Minibinder mutations against a Mor transcription activator domain-containing protein

The target is a Mor transcription activator domain-containing protein from Roseobacteraceae, possibly a single domain of it: MSHLPDNPTPDRPPAPEARPAIRYPRHPAHLDPYIEVLGPELAVSFLVMFGGAPLYFPDDPMGRSSAEHLIGAVRLRELGQRMPSNRVAIPMPKNWLIRALHAEGLSMPQICRTLKTSHSNVKRTLREARQGRYDD

The starting design is a 68-residue minibinder: NKEIAKALKKLVKKLKKEFAKKTSNKKAQKKFEKILKEYAKAADGGISLETVQEKLRVVMRHELRKAQ

Predicted complex (target, then binder):
């Protein structure tokens, strides 16, 4: 299995009407179910909203939960099938989220407020990323 | 508690308006409104309004990207 951290940006630029591609940082292995089921962009939304809290994964999602509205019933079902139980404490991977939100263009103050973390923690994490610690 | 509920309702209204200024995609507007309303109903008193707003702004950015 390749351990190369990223797919390089394509040679040709995206068309003006197409949205720019975001290159997401390498995620830790425990995020695999979230990244694989949701993709990295939707996984950031999901983890930002629900990280650090328990979430219920119904066998047949018919409720009107914010998770179902965000990711849809199909992905909620698929994600639930990857979970060890029907009720799971969602990870809050602040280190990866700092790097992902930065890649999306959020400012340092925005990241601090979003993740409820210190300016010094965000600054240190991003400096270490620039120095190659996370193999992004 | 009553002040928190009022503030969340005002936040939902604010972000709904911002989304509608940035896209005419009615399906996307309806989806985002449902996300906002359901999240606001589930929000407990342990999280600051500022953090709720910033989390929802991340979601808004993503939903706007999808709507384009």
């Amino acid at each position: 299995m390749s351990h190369l951290p990223d797919n390089p940006t394509p040679d040709r630029p995206p068309a003006p009407e197409a949205r720019p591609a975001i290159r997401y940082p390498r995620h830790p292995a425990h995020l695999d179910p979230y990244i694989e089921v949701l993709g990295p962009e939707l996984a950031v939304s999901f983890l930002v909203m629900f990280g650090g809290a328990p979430l219920y994964f119904p066998d047949d999602p018919m409720g009107r939960s914010s998770a179902e509205h965000l990711i849809g019933a199909v992905r909620l079902r698929e994600l639930g099938q990857r979970m060890p139980s029907n009720r799971v404490a969602i990870p809050m991977p602040k280190n990866w989220l700092i790097r992902a939100l930065h890649a999306e263009g959020l400012s340092m103050p925005q990241i601090c407020r979003t993740l409820k973390t210190s300016h010094s923690n965000v600054k240190r994490t991003l400096r270490e990323a620039r120095q190659g610690r996370y193999d992004d | 508690n009553k002040e928190i509920a009022k503030a969340l309702k005002k936040l939902v209204k604010k972000l709904k308006k911002e989304f509608a200024k940035k896209t005419s995609n009615k399906k996307a507007q309806k989806k985002f409104e449902k996300i906002l309303k359901e999240y606001a109903k589930a929000a407990d008193g342990g999280i600051s309004l500022e953090t709720v707003q910033e989390k929802l702004r991340v979601v808004m950015r993503h939903e706007l990207r999808k709507a384009q």

The site is mostly helical. Target Val48, Met49, Leu70 and Leu101 provide hydrophobic surface, bordered by the acidic Glu41 and Glu104, the basic Arg113 and Lys116, and the polar Ser66 and His69. The binder meets it with its second and third helices. All structures here are modelled, and every effect on binding is a computational judgement of the predicted interface, not a measurement. Each variant is compared with the baseline, the best design up to that point.

The first variant is E54G. Binder Glu54, on the third helix, forms a salt bridge with target Arg113 and lies against Thr114. The variant ranks far worse, and no reliable bound arrangement emerges. Glycine removes the charge and side-chain contacts and also favors helices poorly, so either effect could be responsible.

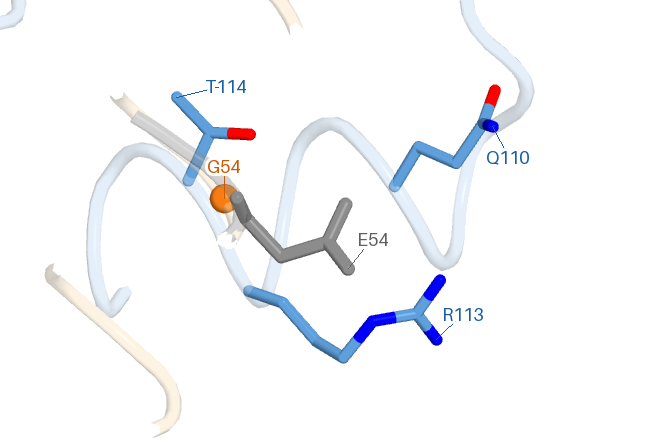
E54G overlaid on the earlier pose near target Gln110, Arg113 and Thr114, with the old side chain gray, the new residue orange and target residues blue. These views use one predicted model apiece and draw its polar contacts as dashes; some don't hold up in repeat predictions, and the text doesn't count them.

H62E changes a third-helix histidine that touches target Val44 and hydrogen-bonds to Ser45, Glu104 and the backbone of Glu41. Predicted affinity decreases sharply, and the binder cannot be placed with confidence. A carboxylate between two target glutamates would probably be repelled.

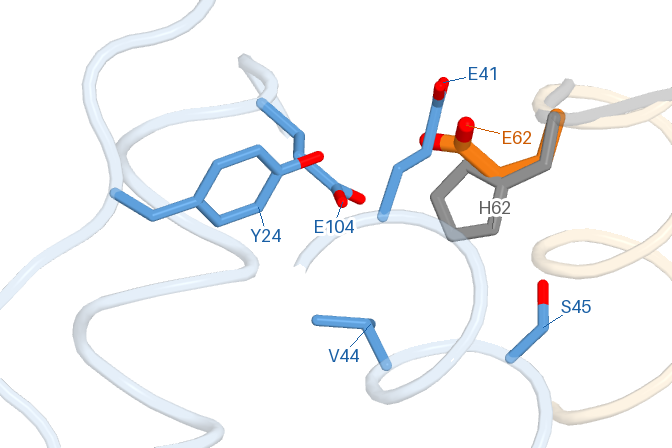
H62E overlaid on the earlier pose, with target Tyr24, Glu41, Val44, Ser45 and Glu104.

V59A shortens the third-helix valine that rests on target Ser45 and Met49. This mutation is predicted to be strongly deleterious. The complex is too uncertain to show new contacts, but alanine likely leaves a gap beside the methionine.

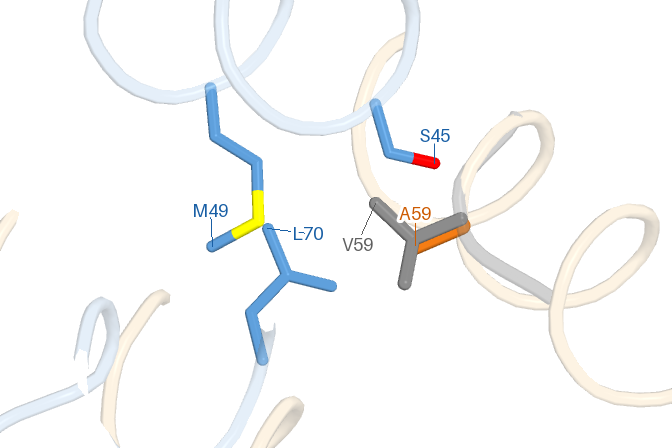
V59A on the earlier pose, beside target Ser45, Met49 and Leu70.

The next variant pairs E54M with V58L, replacing the partner of target Arg113 and, one helical turn along, a valine that contacts target Leu101. It underperforms badly in silico and has no dependable pose. The lost salt bridge, crowding by leucine, or both could explain this.

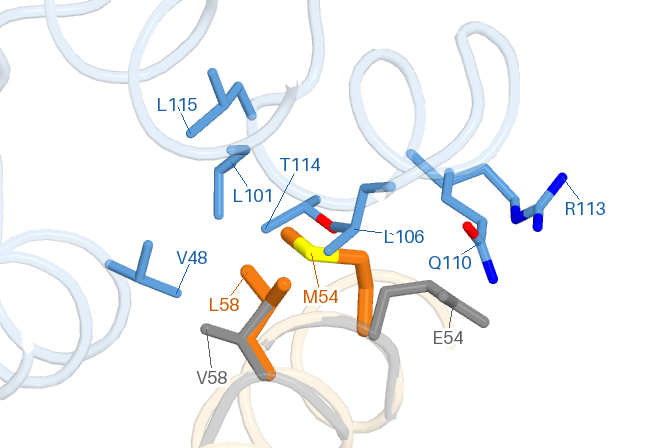
E54M and V58L on the earlier pose, with target Val48, Leu101, Leu106, Arg113 and Thr114 among the residues drawn.

G45P alters a binder loop residue between the second and third helices that makes no lasting contact with the target. The variant ranks better and becomes the baseline. Pro45 makes no lasting contact either, so the contacts do not explain the gain. Proline may stiffen the loop and help position the two helices.

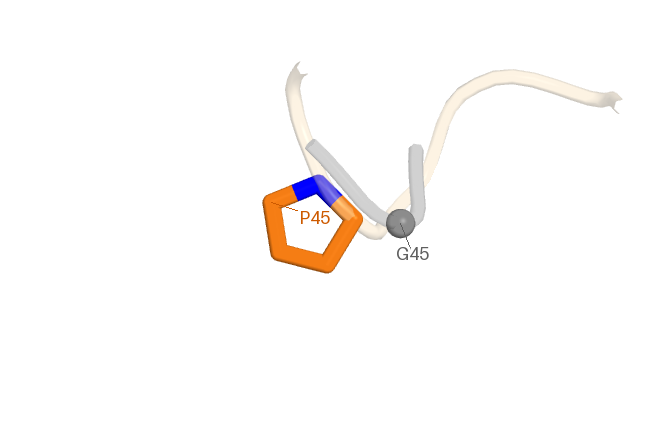
G45P in the binder loop, with no target residue near enough to draw.

K34N replaces a second-helix lysine that leans on target His69. The mutation is predicted to be neutral and is not kept. Asparagine reaches the same histidine, suggesting that this contact needs neither lysine's length nor its charge.

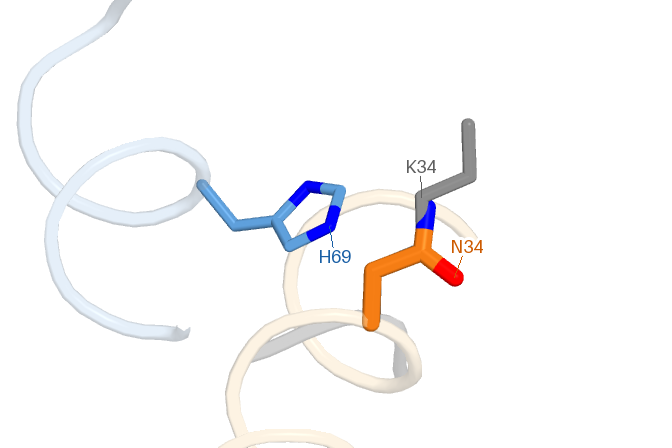
K34N beside target His69.

S48P and H62S come together. Binder Ser48, in the loop, has no steady target contact, while His62 engages target Glu41, Val44, Ser45 and Glu104. Predicted affinity increases, and both mutations join G45P in the baseline. Pro48 now rests against target Lys116, and Ser62 hydrogen-bonds to target Glu41.

Other contacts shift too. Binder Thr51 gains a hydrogen bond to the backbone of target Arg113, and binder Val58 reaches target Val48. Binder Arg65 adds a salt bridge to target Glu104 and is no longer close to the like-charged Arg19. Binder Tyr39 loses its contact with target Phe50 and its hydrogen bond to the Met49 backbone. A small, neutral serine may suit the acidic patch where glutamate does not, and proline may steady the start of the third helix, but neither mutation can be credited alone.

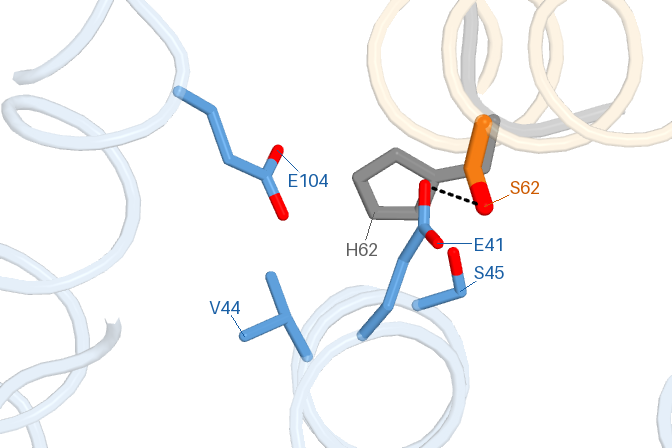
H62S with target Glu41, Val44, Ser45 and Glu104.

V58A trims the binder valine that now touches target Val48 and Leu101. The result is expected to be a much weaker binder, with no trustworthy placement. Alanine probably fills too little of this hydrophobic space.

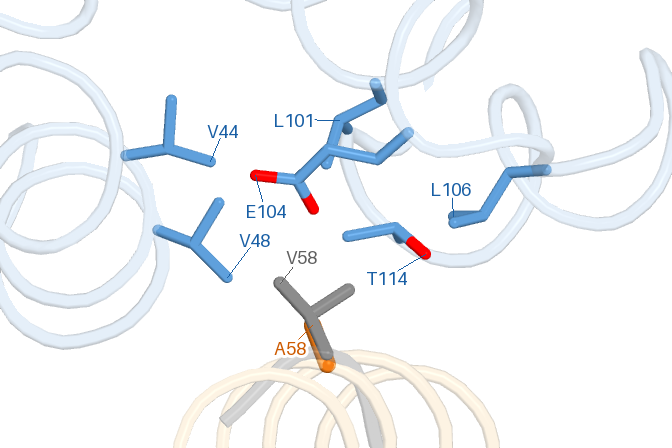
V58A on the earlier pose, with target Val44, Val48, Leu101, Glu104, Leu106 and Thr114.

K34S and V59L change the lysine next to target His69 and the valine against target Ser45 and Met49. The pair ranks far worse, leaving the binding geometry uncertain. Since position 34 tolerates asparagine, leucine's larger, differently branched side chain is the likelier cause, although serine is not tested separately.

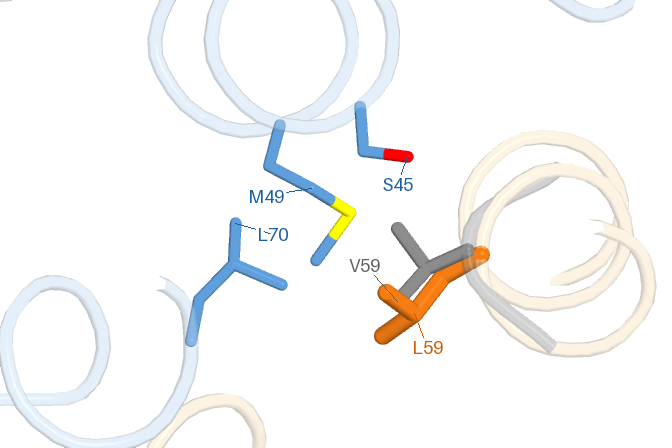
V59L with target Ser45, Met49 and Leu70.

Y39W enlarges a second-helix aromatic residue that sits against target Met49. Predicted affinity falls steeply, and no convincing complex forms in the model. The indole may be too bulky for the space tyrosine occupies.

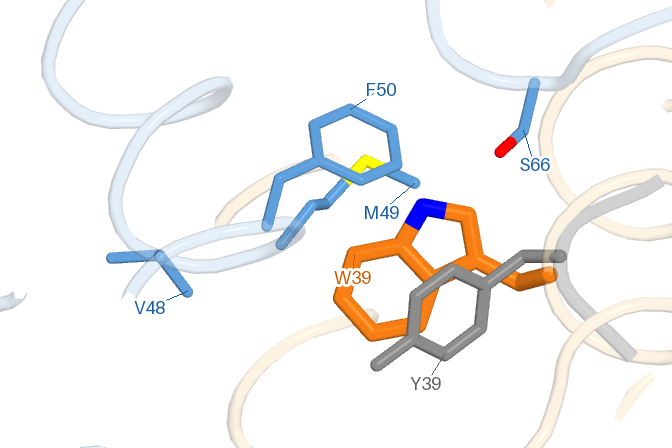
Y39W on the earlier pose, near target Val48, Met49, Phe50 and Ser66.

Y39W is then combined with E50D, changing both the tyrosine on target Met49 and a third-helix glutamate that touches target Arg113. This variant also underperforms by a wide margin and lacks a reliable pose. Tryptophan alone is enough for such a loss, so little can be learned about the shorter acid.

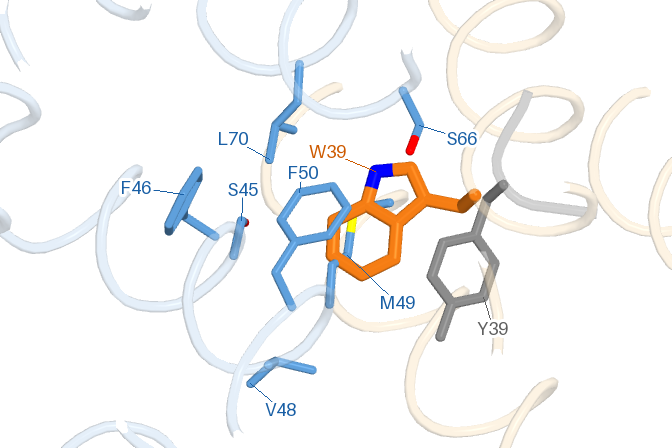
Y39W from the variant with E50D, on the earlier pose near target Val48, Met49, Phe50, Ser66 and Leu70.

K34N returns on the current baseline, where binder Lys34 still contacts target His69. The ranking is essentially unchanged, and lysine stays. Asparagine again preserves the contact, consistent with a fairly tolerant position.

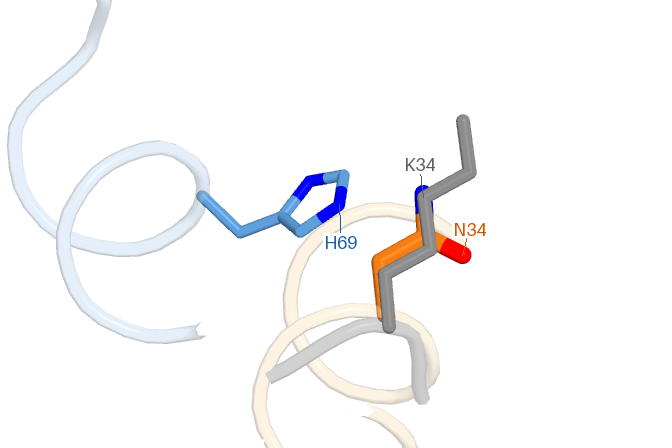
K34N on the updated baseline, beside target His69.

Combining K34N with Y39W alters the residues that touch target His69 and Met49, respectively. The combination is predicted to be highly deleterious. The binder adopts a different pose, in which Asn34 has no stable partner and Trp39 lies against target Ser66. This supports the inference that tryptophan does not fit tyrosine's place on the methionine.

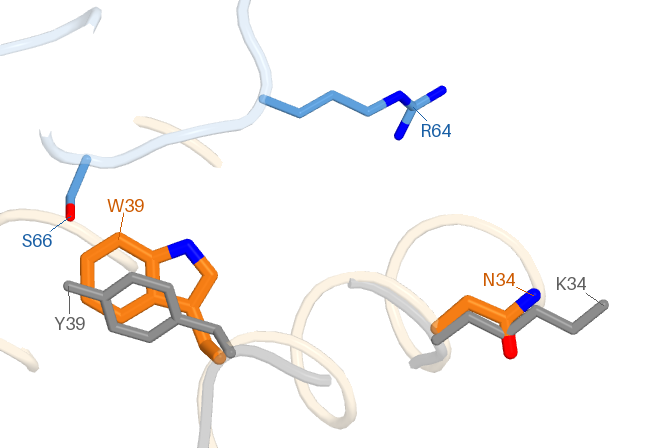
Y39W and K34N, with the old binder overlaid on the new pose near target Arg64 and Ser66.

Y39W with E54A changes the tyrosine on target Met49 and the glutamate that meets target Arg113 and Thr114. The variant ranks far below the baseline and cannot be docked confidently. Losing the salt bridge may contribute, but tryptophan could account for the result by itself.

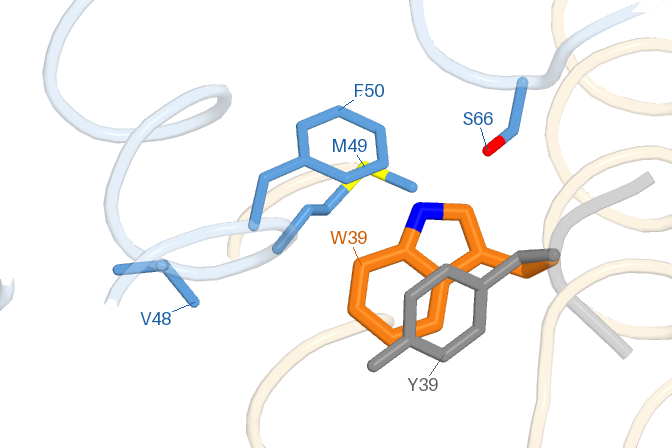
Y39W from the variant with E54A, on the earlier pose with target Val48, Met49, Phe50 and Ser66.

K34N with E54A replaces the lysine on target His69 and the same salt-bridging glutamate. A much weaker binder is expected. Ala54 only grazes target Leu106 and Thr114, and Asn34 has no steady contact. Binder Lys31 also loses its hold on target Leu70, as does binder Ile35 on target Met49. Because K34N alone is neutral in the predictions, E54A is the probable cause, and the salt bridge may help seat both helices.

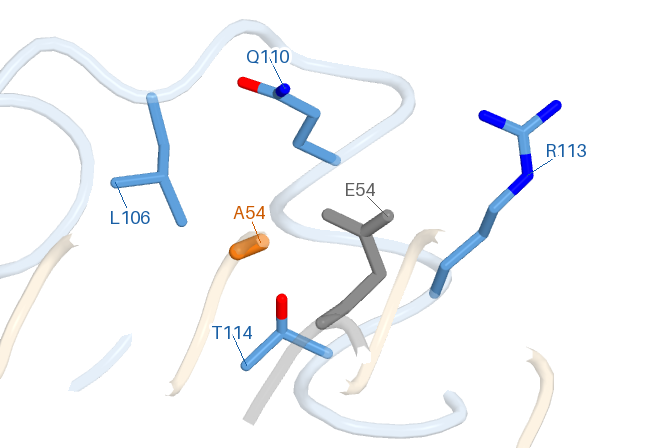
E54A with target Leu106, Gln110, Arg113 and Thr114.

K31V and R65Y replace two basic residues. Binder Lys31, on the second helix, hydrogen-bonds to the backbone of target Leu70. Binder Arg65, on the third, touches target Ile22 and forms salt bridges with Glu41 and Glu104. Predicted affinity decreases greatly, with no well-defined complex. Valine cannot make the side-chain hydrogen bond and tyrosine cannot make the salt bridges, so either loss may matter.

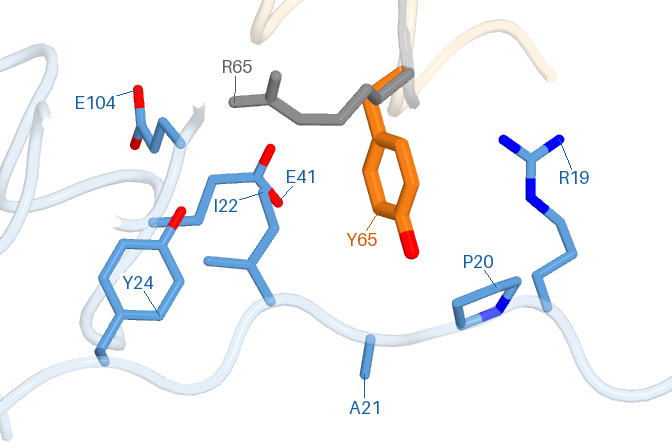
R65Y on the earlier pose, with target Arg19, Ile22, Tyr24, Glu41 and Glu104 among the residues drawn.

The best design overall carries G45P, S48P and H62S, outperforms the start in silico, and has a confidently predicted interface: NKEIAKALKKLVKKLKKEFAKKTSNKKAQKKFEKILKEYAKAADPGIPLETVQEKLRVVMRSELRKAQ

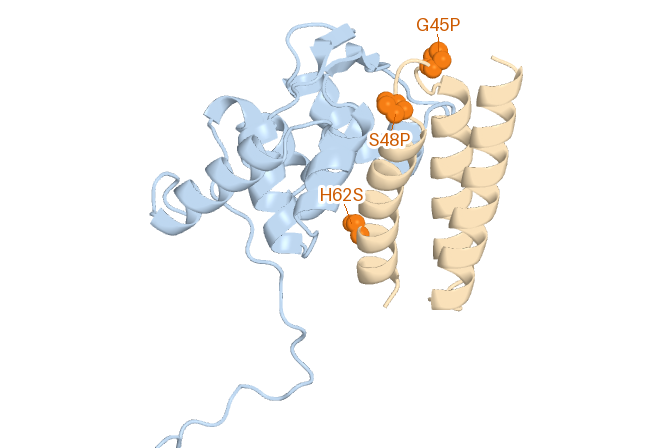
The final complex, with the target pale blue, the binder pale orange and the side chains changed from the start as orange spheres.

For this target, the predictions favor a closely fitted hydrophobic center: binder Val58 on target Val48 and Leu101, and binder Ile35, Tyr39 and Val59 around target Met49. They also favor complementary charges on either side, with binder Glu54 facing target Arg113 and binder Arg65 facing target Glu41 and Glu104, though Arg65 is changed only alongside Lys31. Proline is favored at binder position 45, as is proline at 48 together with a small, neutral hydrogen-bonding residue at 62. Position 34 accepts lysine or asparagine. The binder changes to avoid are glutamate at 62, tryptophan at 39, alanine at 58 or 59, and loss of the acid at 54. Leucine at 58 or 59 is also suspect, but that evidence comes only from paired mutations.